Mutational analysis of an antibody Fv designed against a bacterial DUF2442 domain-containing protein

The surface that this antibody Fv covers on its target, a bacterial DUF2442 domain-containing protein, is assembled from loops, short stretches of strand and neighbouring helical turns. It is rich in acidic side chains, with a few aromatic, aliphatic and basic residues among them. All structures here are computed, and each mutation's effect is judged from the predicted interface rather than measured.

Target sequence: MVPRIKWVQPCEEFVLKVAFNNGVVKIYDMKSKLDEPRFSALKDKGIFRAVQVDGGGYGVSWNDEIDLSENELWMNGKELN

Starting design: VH: QVQLQESGPGLVKPSETLSLTCTVSGFSISYTRWHWVRQAPGKGLEWLGVIKDRGNTEYNTPFTSRLTISVDTSKNQFSLKLSSVTAADTAVYYCARLTSRGSAHWGQGTLVTVSS VL: EIVLTQSPDFQSVTPKEKVTITCRASQSVRSYLHWYQQKPDQSPKLLIKHASTLQSGIPSRFSGSGSGTDFTLTINSLEAEDAATYYCQQAYSGQLTFGQGTKLEIK

A model of the two together, with the target as the first chain:
């Protein structure tokens, strides 16, 4: 089962630091996704930094339309040592 | 701008498998959650389940033994199969993108009738 | 599972009157509660998102309030076109749930 998100921290260079309820922390790089129309607004650093954990830890969102699931962050994030 | 459209047979015989596909356009199916919801005639909305883009699913408890939701990212589609149907499964079936903050995009719905 | 209970199940209302519909959650959903309007043979239409934010294009006579477990949808000065069934929906958990619905009819 994919763990739920405990917290998210926006980092420089459009990177997310994501902590999960199982104690794992991962880094997720958004840079390549900013060219997709659905994510292009995140090029504005003010918008990017406004990321929040969704209710119950089932994802993160920047506004009503732009989100990522906890599954995406877990499967494609890189674990910190 | 995102559009969802259900497709599949409108009539299914009892004990057979109900199979529907949702085609998503104007929006990539990747990275987010996609839902199936149904509504029996004259009844309320019933959540069936959700799929994340990589095949991770959660199902409403009564359906765990009969329901399969799948995704085909190359076609930008996700699908529903409900096995061993009875007349109680007659309903309008909706696919939807429903976000935690309340953004909602629904398909138009498709009536599936379970009848001999 | 988070159960949402709406009240009333049905109400017949005269135009221009104020209508109040409640939704009670079995546990806190914080503000992750949304309201829909559904007319016969149509998909649900979003009215209020995140407890109190009016969806673009929805008339200002609709409003929402509440947090935690108790939520209210209000229609000030009801119009004939508001005859519909109304649902609350929570998105706090990954398993969504809907209230049982409130049917409004116009006298």

Binder residues carry the prefix H: for the heavy chain or L: for the light chain, while target residues carry none. Numbering is sequential along each chain and follows no antibody scheme.

In the starting model, CDR-H1 lies against R38 and places H:Y31 among K33, F39, L68 and E72. CDR-H2 faces the helical residues E70, N71 and E72. CDR-H3 reaches Q52, D54 and much of the stretch from S61 to D67, and the light chain touches the loop from D54 to G56, as well as D64. Each step is made on, and compared with, the best design so far, called the template.

1. H:K52->A improves predicted binding. In CDR-H2, the lysine lies against S69 and forms a salt bridge with E70, whereas the alanine rests on N71. Nearby, H:Y31 gains contact with E36 and R38, and H:R33 gives up its salt bridge with D54 and its hydrogen bond to the Y58 backbone while coming to touch S69. Removing a long side chain may let the neighbouring loops settle more favourably, outweighing the lost charge pairs. The mutation is carried forward.

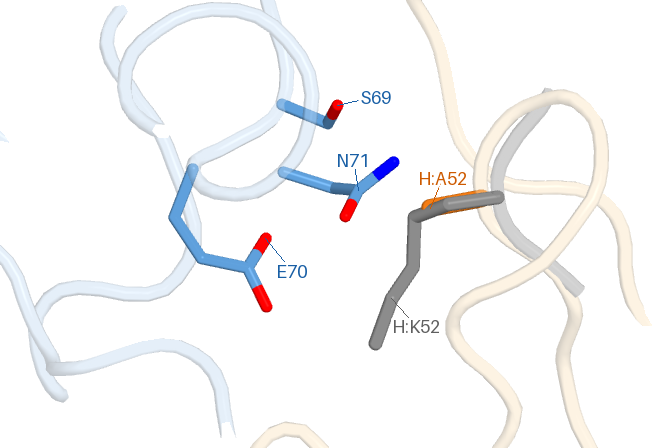
H:K52->A is shown with the old side chain in gray, the new one in orange and target residues S69, E70 and N71 in blue. Dashes in these pictures mark polar contacts in a single prediction; the description keeps to bonds found in a majority of the models.

2. With H:L98->F, predicted affinity falls. Neither side chain at this CDR-H3 position makes a lasting contact with the target, so the effect is probably indirect, perhaps a reshaping of the loop around the larger ring. H:S100 gains hydrogen bonds to D54 and S61, and H:R101 gains one to the W62 backbone, but H:S103 loses its bond to E65. These exchanges do not clearly explain the decline. The template keeps leucine.

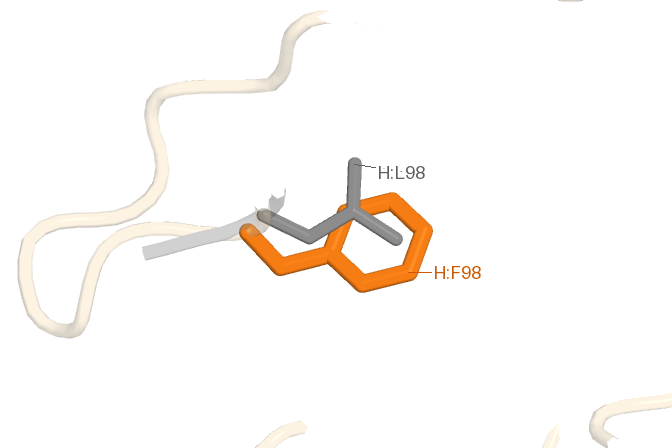
H:L98->F is shown, with no target residue near enough to draw.

3. H:D53->R comes out behind in the prediction. The CDR-H2 aspartate sits near the like charge of E72, which would seem to favour a charge reversal. Yet the arginine forms no salt bridge with E72 and lies along N71 and M75. New hydrogen bonds appear elsewhere, while H:N56 loses contact with V2 and H:R101 with N63. A long side chain may fit poorly beside this helix even when its charge looks suitable. Aspartate is retained.

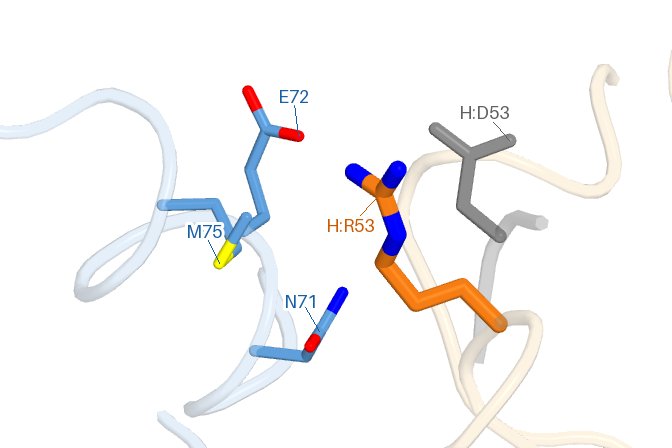
H:D53->R is shown beside target residues N71, E72 and M75.

4. H:G55->D leaves predicted binding essentially unchanged. This CDR-H2 position does not engage the target as either glycine or aspartate. The backbone of H:Y31 gains a hydrogen bond to S69, while H:R33 loses its contact with the same serine. The loop appears to tolerate the added side chain without benefiting from it, and the mutation is not adopted.

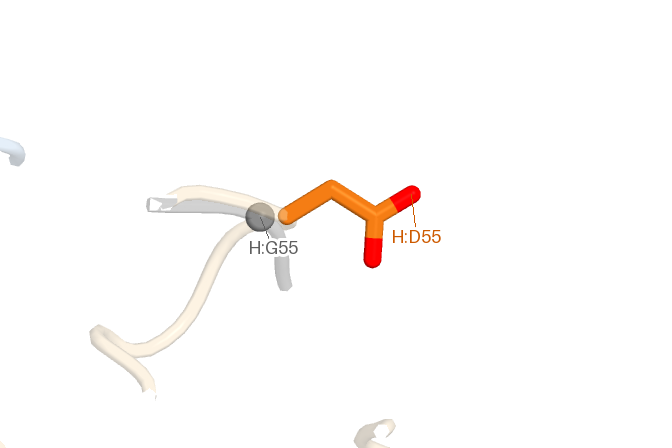
H:G55->D is shown without target residues, none being close enough.

5. H:Y31->W comes out about level with the template in the prediction. In CDR-H1, tyrosine nestles among K33, E36, R38, F39, L68 and E72, hydrogen-bonds to E36 and pairs its backbone with that of S69. Tryptophan preserves the packing and the backbone pairing but lacks the bond to E36. The pocket seems to have room for a larger aromatic ring, whose broader surface may offset the missing bond. Tyrosine stays.

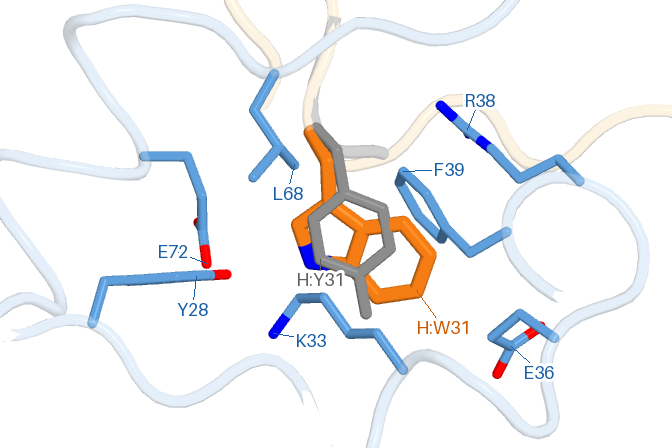
H:Y31->W is shown among target residues Y28, K33, E36, R38, F39, L68 and E72.

6. After H:I29->V, predicted affinity is about the same. Neither residue at this CDR-H1 position holds a contact with the target, and the two differ by only a methylene group. Elsewhere, the salt bridges from H:E58 to R4 and from H:R97 to E65 disappear, as does the hydrogen bond from H:S103 to E65. Individual polar contacts can evidently drop out of a model at little cost. The template is unaltered.

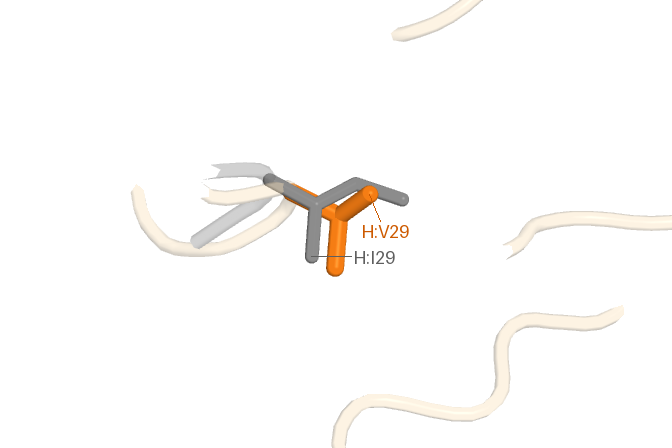
H:I29->V is shown, with no target residue within drawing range.

7. Together, H:Y31->H and H:R101->Q greatly reduce predicted binding. Histidine remains in the CDR-H1 pocket and hydrogen-bonds to E72, but no longer reaches E36 or R38. In CDR-H3, glutamine touches S61, N63 and D64 but lacks the arginine's hydrogen bonds to Q52 and to the side chain and backbone of S61. The salt bridge from H:R97 to E65 is also lost. A smaller ring and a missing guanidinium group are both plausible causes, and their contributions cannot be separated. Neither mutation is kept.

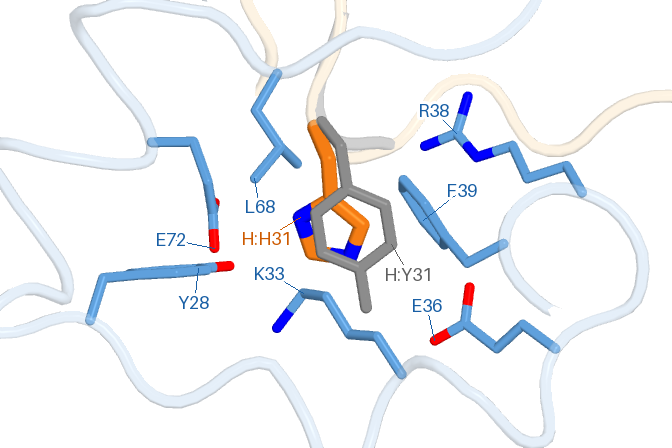
H:Y31->H is shown with target residues including K33, E36, R38, F39, L68 and E72.

8. Predicted affinity falls with H:Y31->F. Phenylalanine retains most of the pocket contacts and the backbone pairing with S69, but without the hydroxyl it neither bonds to nor touches E36. H:R33 also loses contact with S69. Since tryptophan is tolerated without that hydrogen bond, the likely requirement is a side chain that reaches E36, whether through a polar group or through size. Tyrosine again remains.

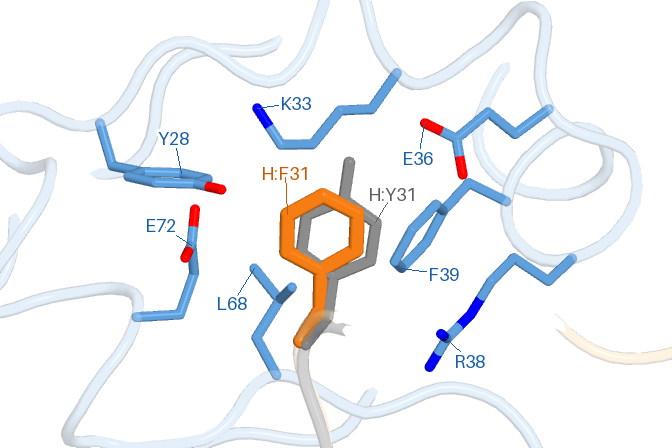
H:Y31->F is shown surrounded by target residues Y28, K33, E36, R38, F39, L68 and E72.

9. The pair H:F27->R and H:R97->Y comes out behind in the prediction. In CDR-H1, the phenylalanine's contact with R38 gives way to an arginine hydrogen bond to the E65 backbone. In CDR-H3, tyrosine avoids the like-charge approach to R38, but offers only a hydrogen bond to D67 where arginine bonds to the E65 backbone and forms salt bridges with E65 and D67. H:Y31 also stops packing against E36. The lost charge pairing is a reasonable explanation, although neither mutation is tested alone. Both are discarded.

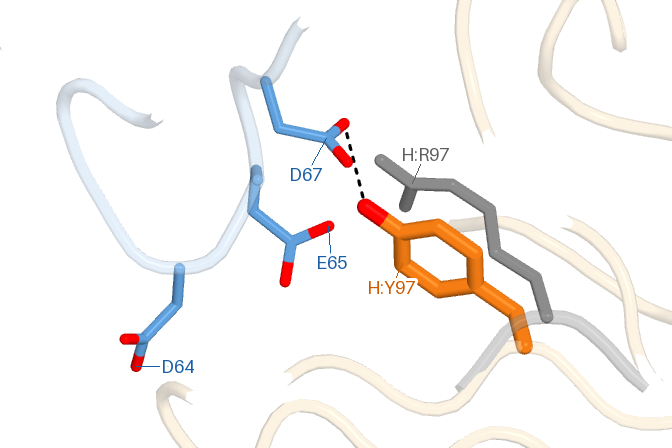
H:R97->Y is shown near target residues D64, E65 and D67.

10. Predicted affinity rises with H:R54->E. Although this CDR-H2 arginine pairs with E72 in the starting design, it has no persistent target contact in the template, and the glutamate has none either. Around it, H:N56 gains a hydrogen bond to N71 and H:D53 no longer lies close to E72, while the packing of H:Y31 against E36 and of H:R33 against S69 is lost. The benefit may come from an adjustment of the loop against the helix, since an added negative charge is not an obvious match for an acidic surface. The mutation joins H:K52->A in the template.

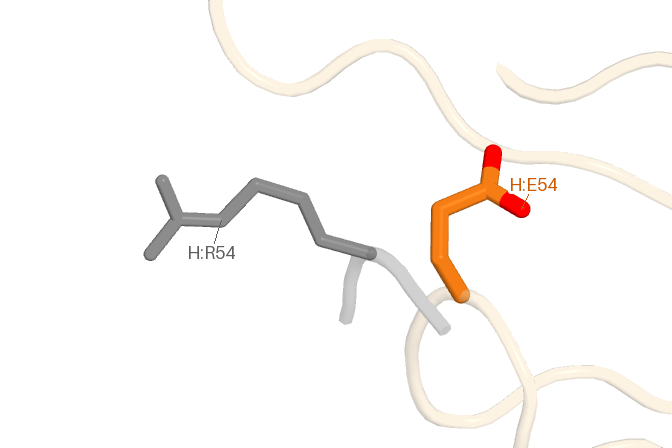
H:R54->E is shown, with no target residue close enough to appear.

11. Combining H:R33->N with H:D53->P sharply reduces predicted binding. In the template, H:R33 of CDR-H1 rests on Y58 and forms a salt bridge with E70, and H:D53 of CDR-H2 hydrogen-bonds to N71. The shorter, neutral asparagine only grazes S69, E70 and N71, and the proline makes no stable contact. The losses extend to the hydrogen bonds from H:T32 to D67 and from H:R97 to the E65 backbone. The missing charge, the backbone restriction imposed by proline, or both could be responsible. The template stands.

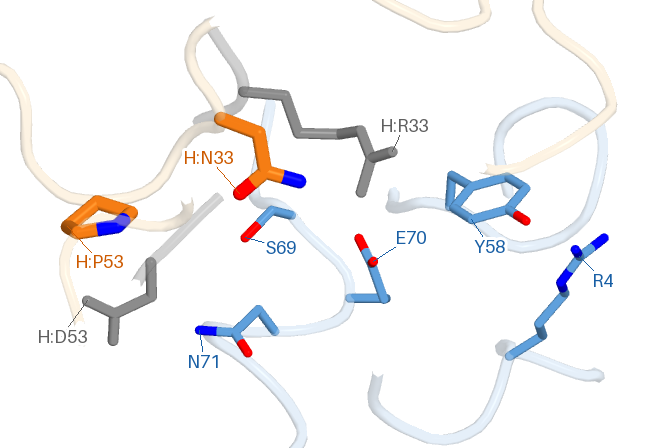
H:R33->N and H:D53->P are shown with target residues R4, Y58, S69, E70 and N71.

12. L:R30->S has no appreciable effect on predicted binding. This CDR-L1 position lacks a consistent target contact before and after, and the rest of the interface is undisturbed. A positive charge without a partner seems to add little, even against an acidic site. The mutation is not carried forward.

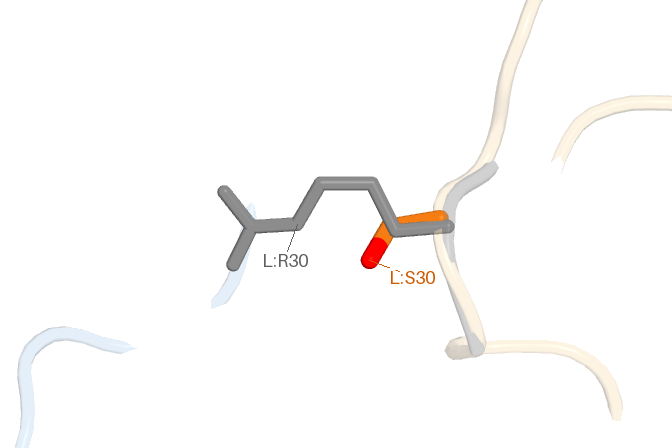
L:R30->S is shown, with no target residue near enough to include.

13. With H:E58->L, predicted binding is effectively unchanged. The CDR-H2 glutamate forms a salt bridge with R4 and both touches and hydrogen-bonds to the target's Y58. Leucine keeps only the packing against Y58. A nonpolar side chain on the aromatic ring may roughly compensate for the lost polar contacts. The template retains glutamate.

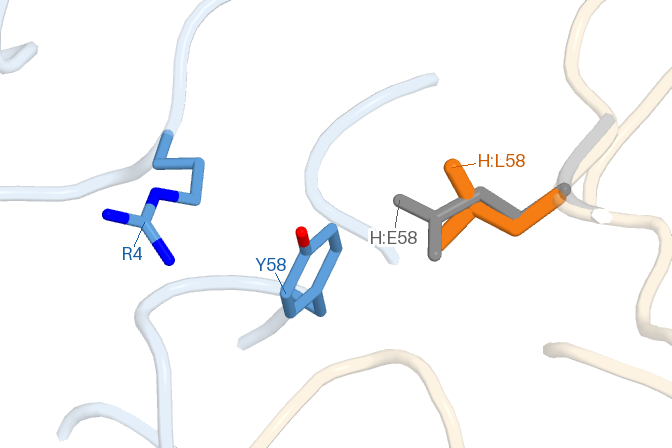
H:E58->L is shown next to target residues R4 and Y58.

14. H:E58->L together with L:L96->F comes out ahead in the prediction. Leucine again gives up the polar contacts with R4 and Y58 while resting on the Y58 ring. In CDR-L3, neither L:L96 nor L:F96 engages the target directly. H:S103 gains packing against E65, and H:S100 loses a hydrogen bond to the G55 backbone. Because H:E58->L alone is neutral on the same template, the gain depends on L:L96->F, although whether it also needs the heavy-chain leucine is untested. The contacts offer no clear explanation, but the phenylalanine may support the binding loops where the two variable domains meet. Both mutations enter the template.

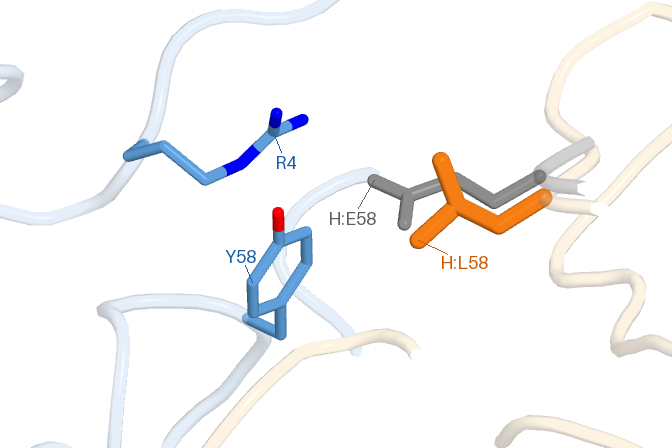
H:E58->L is shown with R4 and Y58 of the target.

15. Predicted affinity falls steeply with H:A52->N and H:D53->P, neighbours in CDR-H2. Asparagine touches N71 as alanine does, but proline loses the aspartate's hydrogen bond to that residue. CDR-H1 is disturbed too, losing the backbone hydrogen bonds from H:S28 and H:S30 to R38 and one from H:Y31 to S69. Proline is common to this decline and that of step 11, which casts suspicion on it, but it is never tested alone. Neither mutation is adopted.

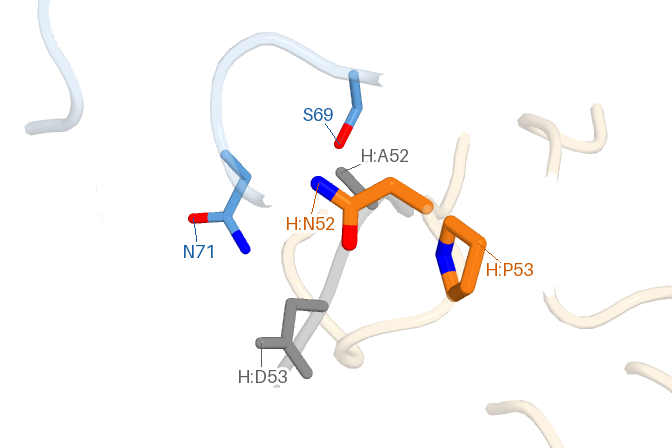
H:A52->N and H:D53->P are shown beside target residues S69 and N71.

The best design overall is that of step 14, which carries H:K52->A, H:R54->E, H:E58->L and L:L96->F. Its predicted binding is greatly improved over the starting design, and its interface is modelled with confidence.

Final design: VH: QVQLQESGPGLVKPSETLSLTCTVSGFSISYTRWHWVRQAPGKGLEWLGVIADEGNTLYNTPFTSRLTISVDTSKNQFSLKLSSVTAADTAVYYCARLTSRGSAHWGQGTLVTVSS VL: EIVLTQSPDFQSVTPKEKVTITCRASQSVRSYLHWYQQKPDQSPKLLIKHASTLQSGIPSRFSGSGSGTDFTLTINSLEAEDAATYYCQQAYSGQFTFGQGTKLEIK

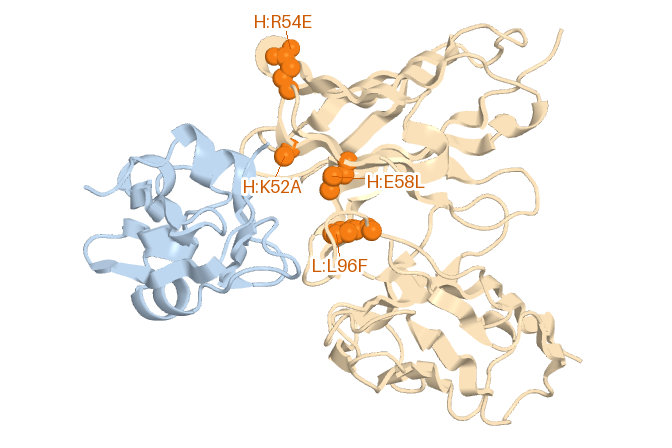
The whole final complex is shown with the target in pale blue, the binder in pale orange and the side chains that differ from the start as orange spheres.

The predictions favour a binder whose heavy chain carries most of the interface. CDR-H1 is best served by tyrosine or tryptophan at H:31, large enough to span the pocket from F39 and L68 to E36, with the nearby backbone bonded to R38. Arginines are favoured where they have defined partners: H:R33 with E70 and Y58, H:R97 with E65 and D67, and H:R101 with Q52 and S61, although the evidence for each comes from paired mutations. The light chain completes the site, with L:Y32 and L:Y92 on G55 and L:K49 paired with D64.

Opposite the helix from E70 to E72, fit appears to matter more than opposite charge. The predictions prefer a small residue at H:52, short polar side chains at H:53 and H:56 that bond to N71, and glutamate over arginine at H:54. Position H:58 accepts glutamate or leucine against Y58, and phenylalanine at L:96 is favoured alongside the leucine. The changes to avoid are long basic side chains from H:52 to H:54, a ring at H:31 that falls short of E36, phenylalanine at H:98 and, more tentatively, proline at H:53 or the removal of the interface arginines.